The binder covers a stretch of helices and loops on a tetratricopeptide repeat protein from Clostridium, where a run of aspartates lies beside hydrophobic and aromatic side chains. All structures and effects here are predicted, and no binding measurements enter into them.

The target: MLYKFSVTAKVLLEKTLNKSNINHLDDDIIFLLASSYEANGSKTKATENYDKYILNYNEGSYIQEAYYRAALLYKDININKGKEYANKIIINYPNSIYNNNYVKEIMKL

The starting binder, a nanobody numbered sequentially along its chain: EVQLVESGGGLVQAGGSLRLSCVASGITIGNRLMAWYRQPPGNERDWVATILRRHILYADSVKGRFTVSRDNAKNTLYLQMNSLEPEDTATYYCWDLFIDIWGQGTLVTVSS

Each candidate edits the binder's parent sequence, the best design so far.

Binder T50, in CDR2, only grazes target L12. Would T50V tighten or loosen the grip on the target?

Prediction: Loosen it greatly, with no reliable pose. Valine merely swaps a hydroxyl for a methyl, and the contacts do not explain the loss.

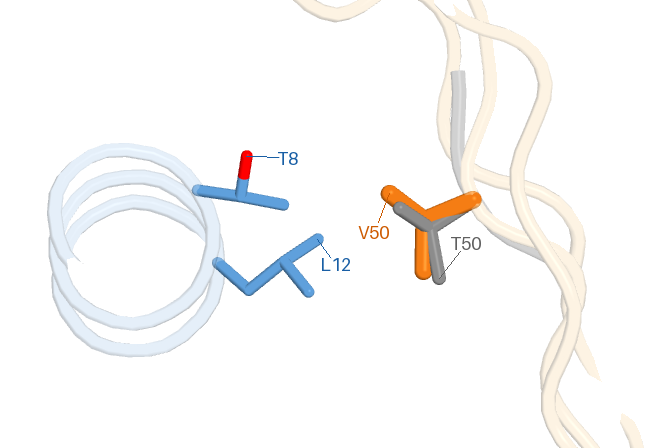
T50V near target T8 and L12, with the old side chain gray, the new one orange and target residues blue. The close-ups each come from a single predicted structure, whose polar contacts are dashed; the text follows the consensus of the predictions, so the two can differ.

H55, in CDR2, hydrogen-bonds to target D26 and packs against D26, D28 and I29. Might H55A make this a weaker binder?

Prediction: Yes, much weaker. No convincing pose emerges, probably because alanine supplies neither the hydrogen bond nor the ring's packing surface.

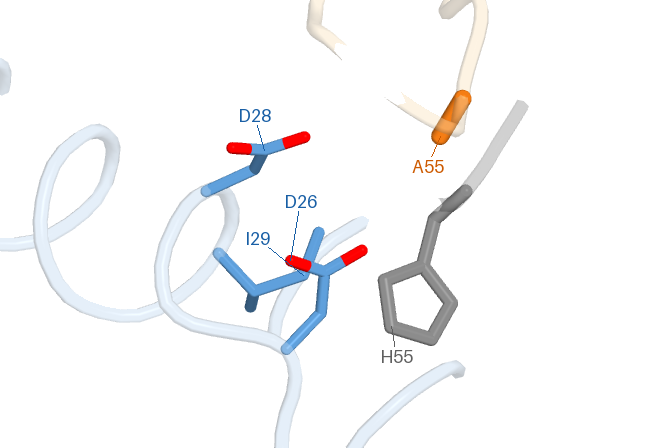
H55A with target D26, D28 and I29.

L52, also in CDR2, rests against target D28 and L32. What's the likely effect of L52F?

Prediction: A large loss in binding. The complex becomes uncertain; a rigid ring may not fit where leucine does.

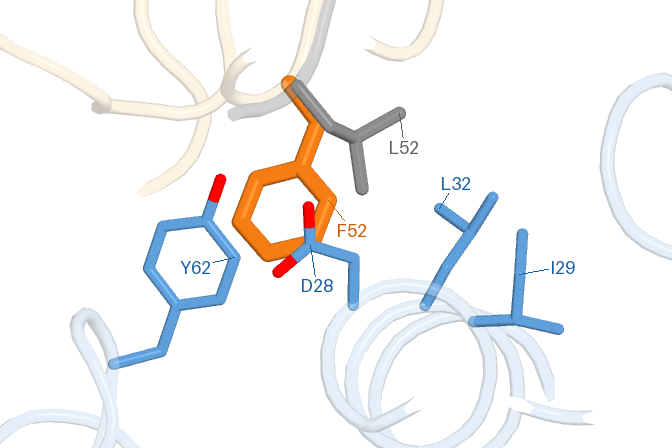
L52F, laid onto the parent's pose, with target D28, I29, L32 and Y62.

In CDR2, R53 forms salt bridges with target D27 and D28 and hydrogen bonds with S61 and Y62. In CDR3, F98 packs against target F31, Y62 and E65. Would R53N+F98E tighten or loosen the grip?

Prediction: Loosen it sharply, leaving no dependable pose. Removing a positive charge near aspartates and adding a negative one near glutamate could each be responsible.

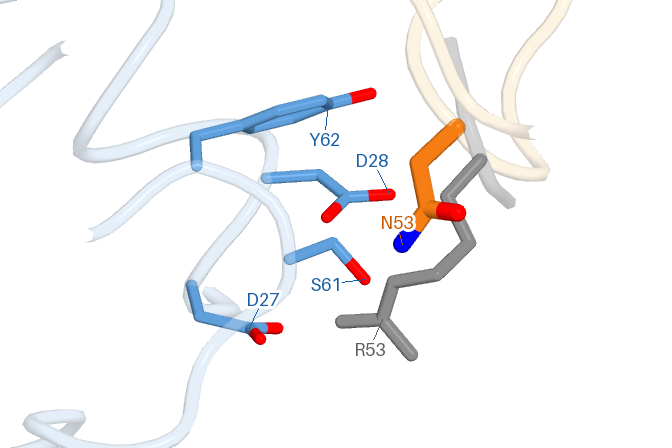
R53N, laid onto the parent's pose, with target D27, D28, S61 and Y62.

Does F98I alone, at that contact with target F31, Y62 and E65, weaken the binder?

Prediction: Yes, severely, and its placement is uncertain. Isoleucine is hydrophobic too, so the site seems to need phenylalanine's particular shape.

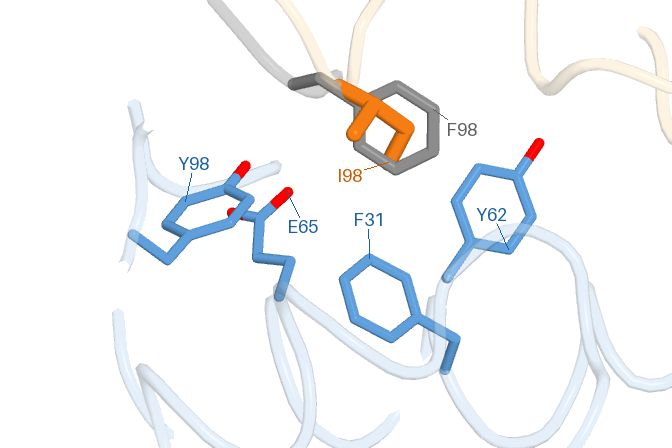
F98I with target F31, Y62, E65 and Y98.

N31, in CDR1, makes a backbone hydrogen bond with target Y62, while L52 leans on target D28 and L32. What should we expect of N31D+L52R?

Prediction: A large loss, without a settled pose. Aspartate adds negative charge near an acidic surface and arginine may disrupt leucine's packing, but their effects cannot be separated.

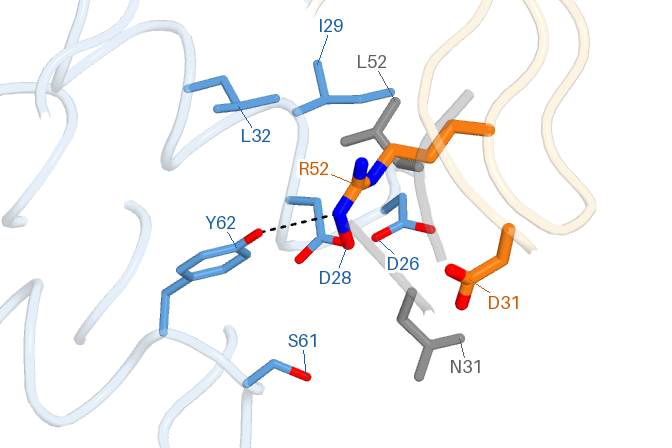
N31D+L52R with target D26, D28, L32 and Y62.

L97, in CDR3, packs against target F5. Would L97R tighten or loosen the grip?

Prediction: Tighten it, so this candidate becomes the parent sequence. Arginine lies against target S35 and forms a salt bridge with E38, though it also approaches the like-charged R69. Binder L33 gains contact with target L32, while framework Y37 and W47 lose some packing. Reaching E38 with a polar group plausibly drives the gain.

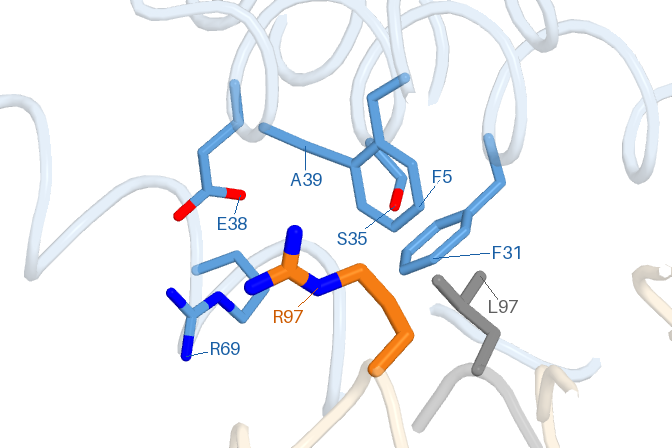
L97R with target F5, S35, E38 and R69.

L57, in CDR2, brushes target V11, L12 and L32. Might L57W make a weaker binder?

Prediction: Yes, far weaker, with no trustworthy pose. Light contact need not mean spare room, and tryptophan may be too bulky.

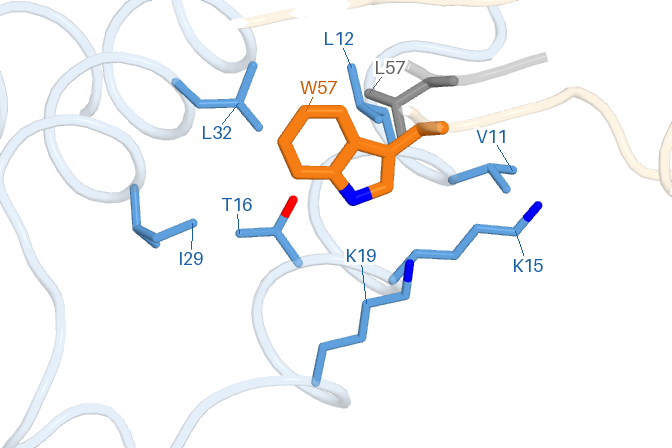
L57W with target V11, L12 and L32.

R32, in CDR1, hydrogen-bonds to target Y98, and R54, in CDR2, forms salt bridges with target D26, D27 and D28. What's the likely effect of R32N+R54Y?

Prediction: A large loss, and the pose becomes unreliable. Tyrosine cannot replace those salt bridges, although shortening residue 32 may also matter.

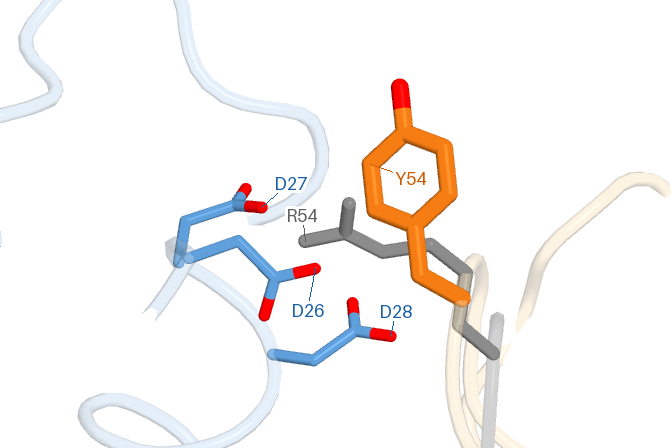
R54Y with target D26, D27 and D28.

R97 pairs with target E38, and I99, also in CDR3, packs against target Y98. Would R97L+I99F tighten or loosen the grip?

Prediction: Loosen it. Phenylalanine reaches target Y68 and I97 as well as Y98, but leucine keeps only the contact with S35. The lost salt bridge may outweigh the added packing, though neither edit is isolated here.

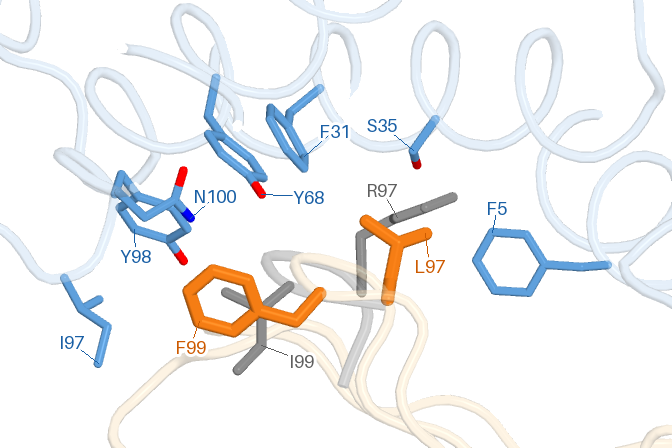
R97L+I99F with target S35, Y68, I97 and Y98.

In CDR3, W95 rests on target F5, and F98 sits among target F31, Y62, E65 and Y98. Does W95F+F98Y weaken the binder?

Prediction: Yes, greatly; no credible pose remains. Both positions stay aromatic, yet a smaller ring at 95 or an added hydroxyl at 98 could spoil the fit.

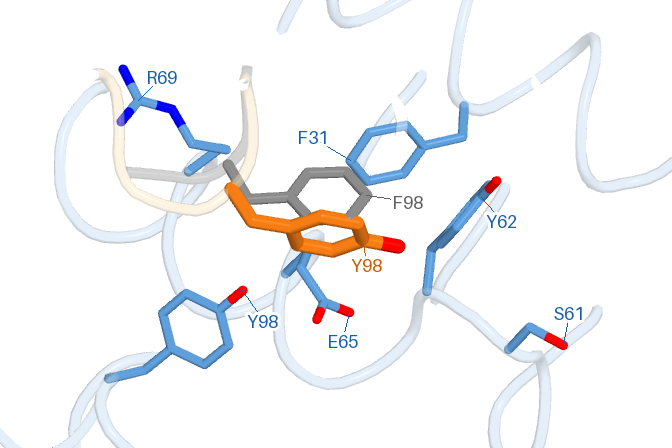
F98Y, laid onto the parent's pose, with target F31, Y62, E65 and Y98.

What's the likely effect of I99L, where isoleucine meets target Y98?

Prediction: A gain in binding, and the edit joins the parent sequence. Leucine packs against the same tyrosine, while binder D46 loses contact with target K4. Its different branching may fit better, but the contacts offer no clear explanation.

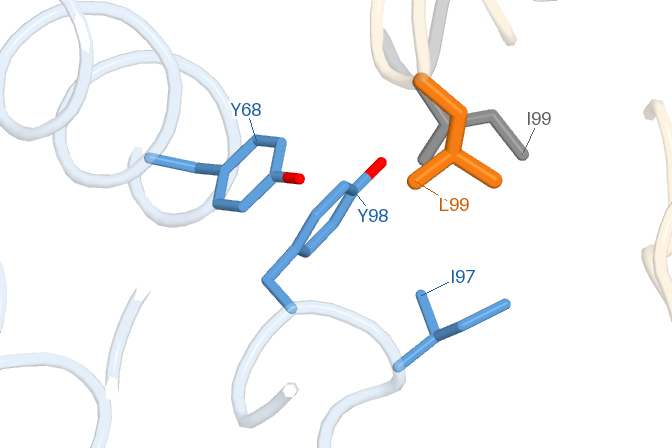
I99L with target Y68, I97 and Y98.

T50 now skims target L32, and R97 pairs with target E38 while sitting near R69. Would T50V+R97Q tighten or loosen the grip?

Prediction: Tighten it, and both edits are carried forward. Valine packs against target F5 and L32, glutamine hydrogen-bonds to target E38 and Y50, and framework W102 gains contact with target Y3. Glutamine plausibly keeps a polar link while avoiding repulsion from R69, but neither edit can take sole credit. T50V fared badly in the starting design, so its effect may depend on the surrounding sequence.

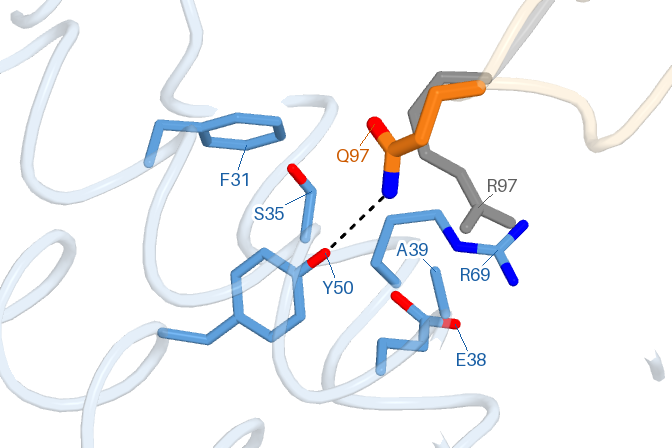
R97Q with target S35, E38, Y50 and R69.

L33, in CDR1, packs against target F31 and L32. Might L33D make a weaker binder?

Prediction: Yes, much weaker. The pose shifts: aspartate hydrogen-bonds to target Y62, while binder N31 and R32 lose their hydrogen bonds to target Y62 and Y98. A charge probably sits poorly on that hydrophobic patch.

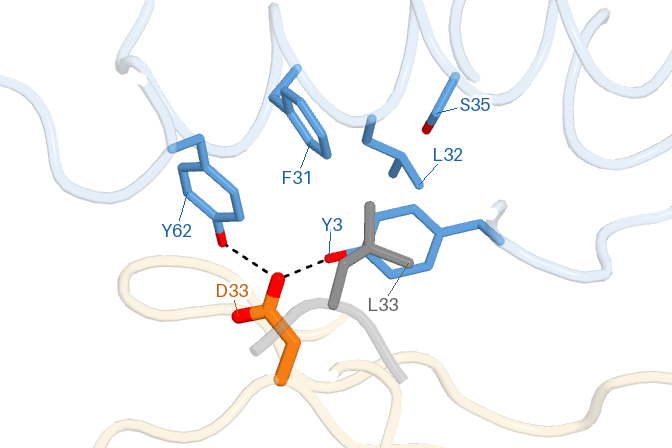
L33D with target F31, L32 and Y62.

D100, in CDR3, makes only slight contact with target R69. What's the likely effect of D100L?

Prediction: A loss in binding. Leucine packs against R69, but binder Q97 loses its hydrogen bonds to target E38 and Y50. Aspartate may help position the loop or offset the nearby positive charge.

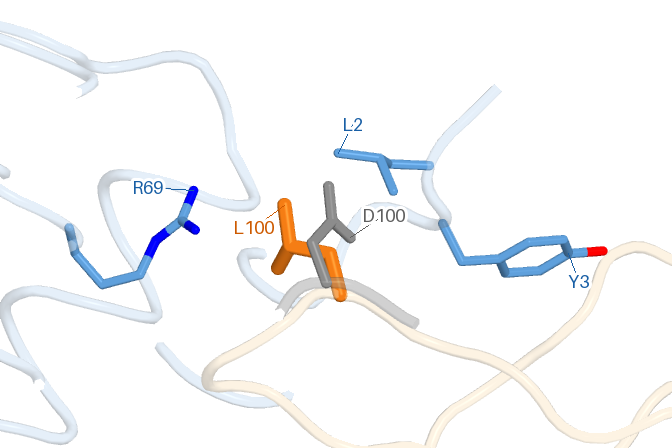
D100L with target L2, Y3 and R69.

R54 engages target D26, D27 and D28, and L57 now packs against target L32. Would R54N+L57N tighten or loosen the grip?

Prediction: Loosen it greatly. N54 makes no lasting contact, N57 just grazes target V11, and binder H55 loses its hydrogen bond to target D26. Lost charge pairing and lost hydrophobic packing could both contribute.

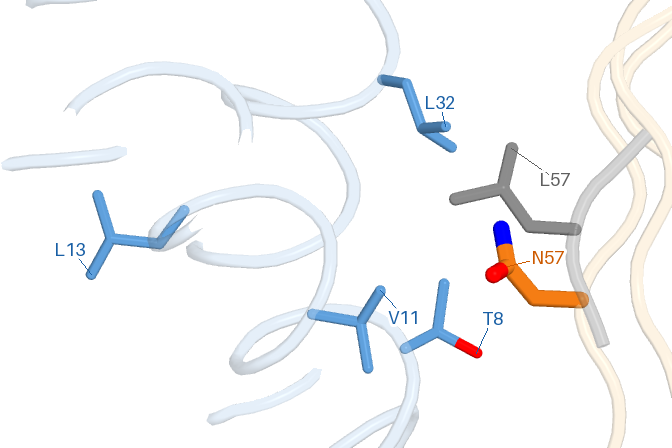
L57N with target T8, V11, L13 and L32.

F98 retains its packing and now also makes a backbone hydrogen bond with target R69. Does F98Y by itself weaken the binder?

Prediction: Yes, drastically, with no well-defined pose. One added hydroxyl is enough, suggesting a snug site with little tolerance for a polar tip.

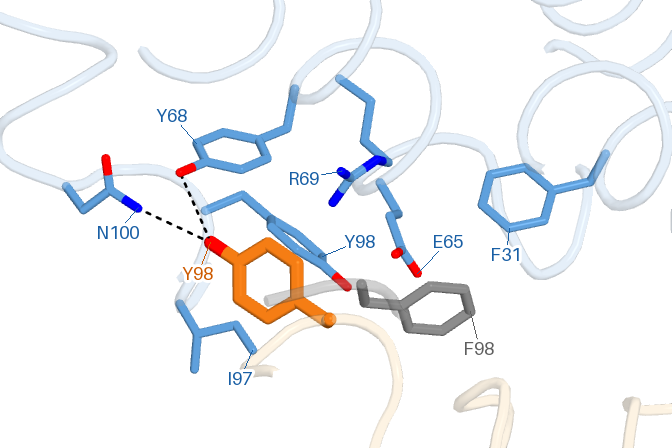
F98Y with target F31, E65, R69 and Y98.

L99 now lies against target Y68 and Y98. What's the likely effect of L99E?

Prediction: A large loss, with the binder's position left uncertain. Burying a carboxylate against those rings is probably costly.

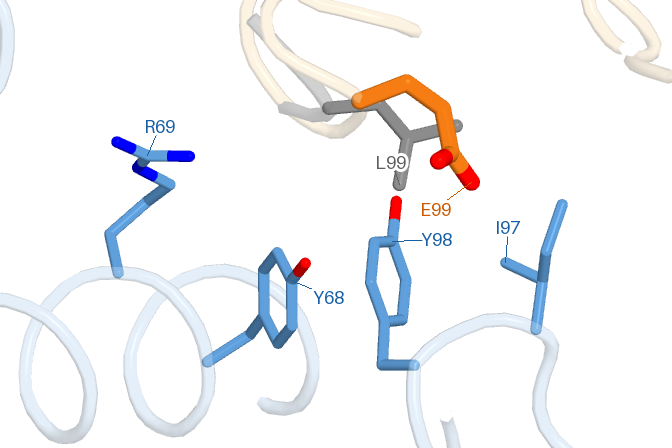
L99E, laid onto the parent's pose, with target Y68, R69, I97 and Y98.

The best design overall carries T50V+L97Q+I99L relative to the start. It is predicted to bind far better, with a confidently modelled interface.

Its sequence: EVQLVESGGGLVQAGGSLRLSCVASGITIGNRLMAWYRQPPGNERDWVAVILRRHILYADSVKGRFTVSRDNAKNTLYLQMNSLEPEDTATYYCWDQFLDIWGQGTLVTVSS

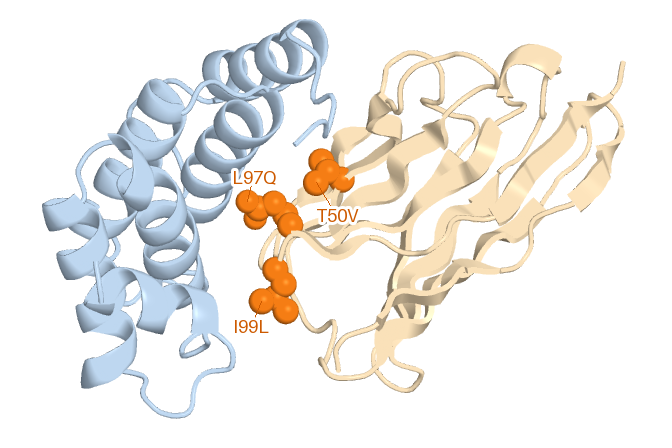
The whole final complex, target pale blue and binder pale orange, with side chains that differ from the start as orange spheres.

So what does this target want? The predictions favor keeping binder R53, R54 and H55 against the target's acidic D26 to D28, though the arginines were only changed alongside other residues. They favor moderately sized hydrophobic side chains around target F31 and L32: binder L33, L52 and L57, joined by V50 in the final context.

In CDR3, they favor phenylalanine at 98, leucine at 99 against target Y68 and Y98, and aspartate at 100. Position 97 appears to want a polar side chain that reaches target E38, with glutamine in the best design. They disfavor larger rings at binder 52 and 57, acidic residues at 33 and 99, and even conservative replacements for binder F98.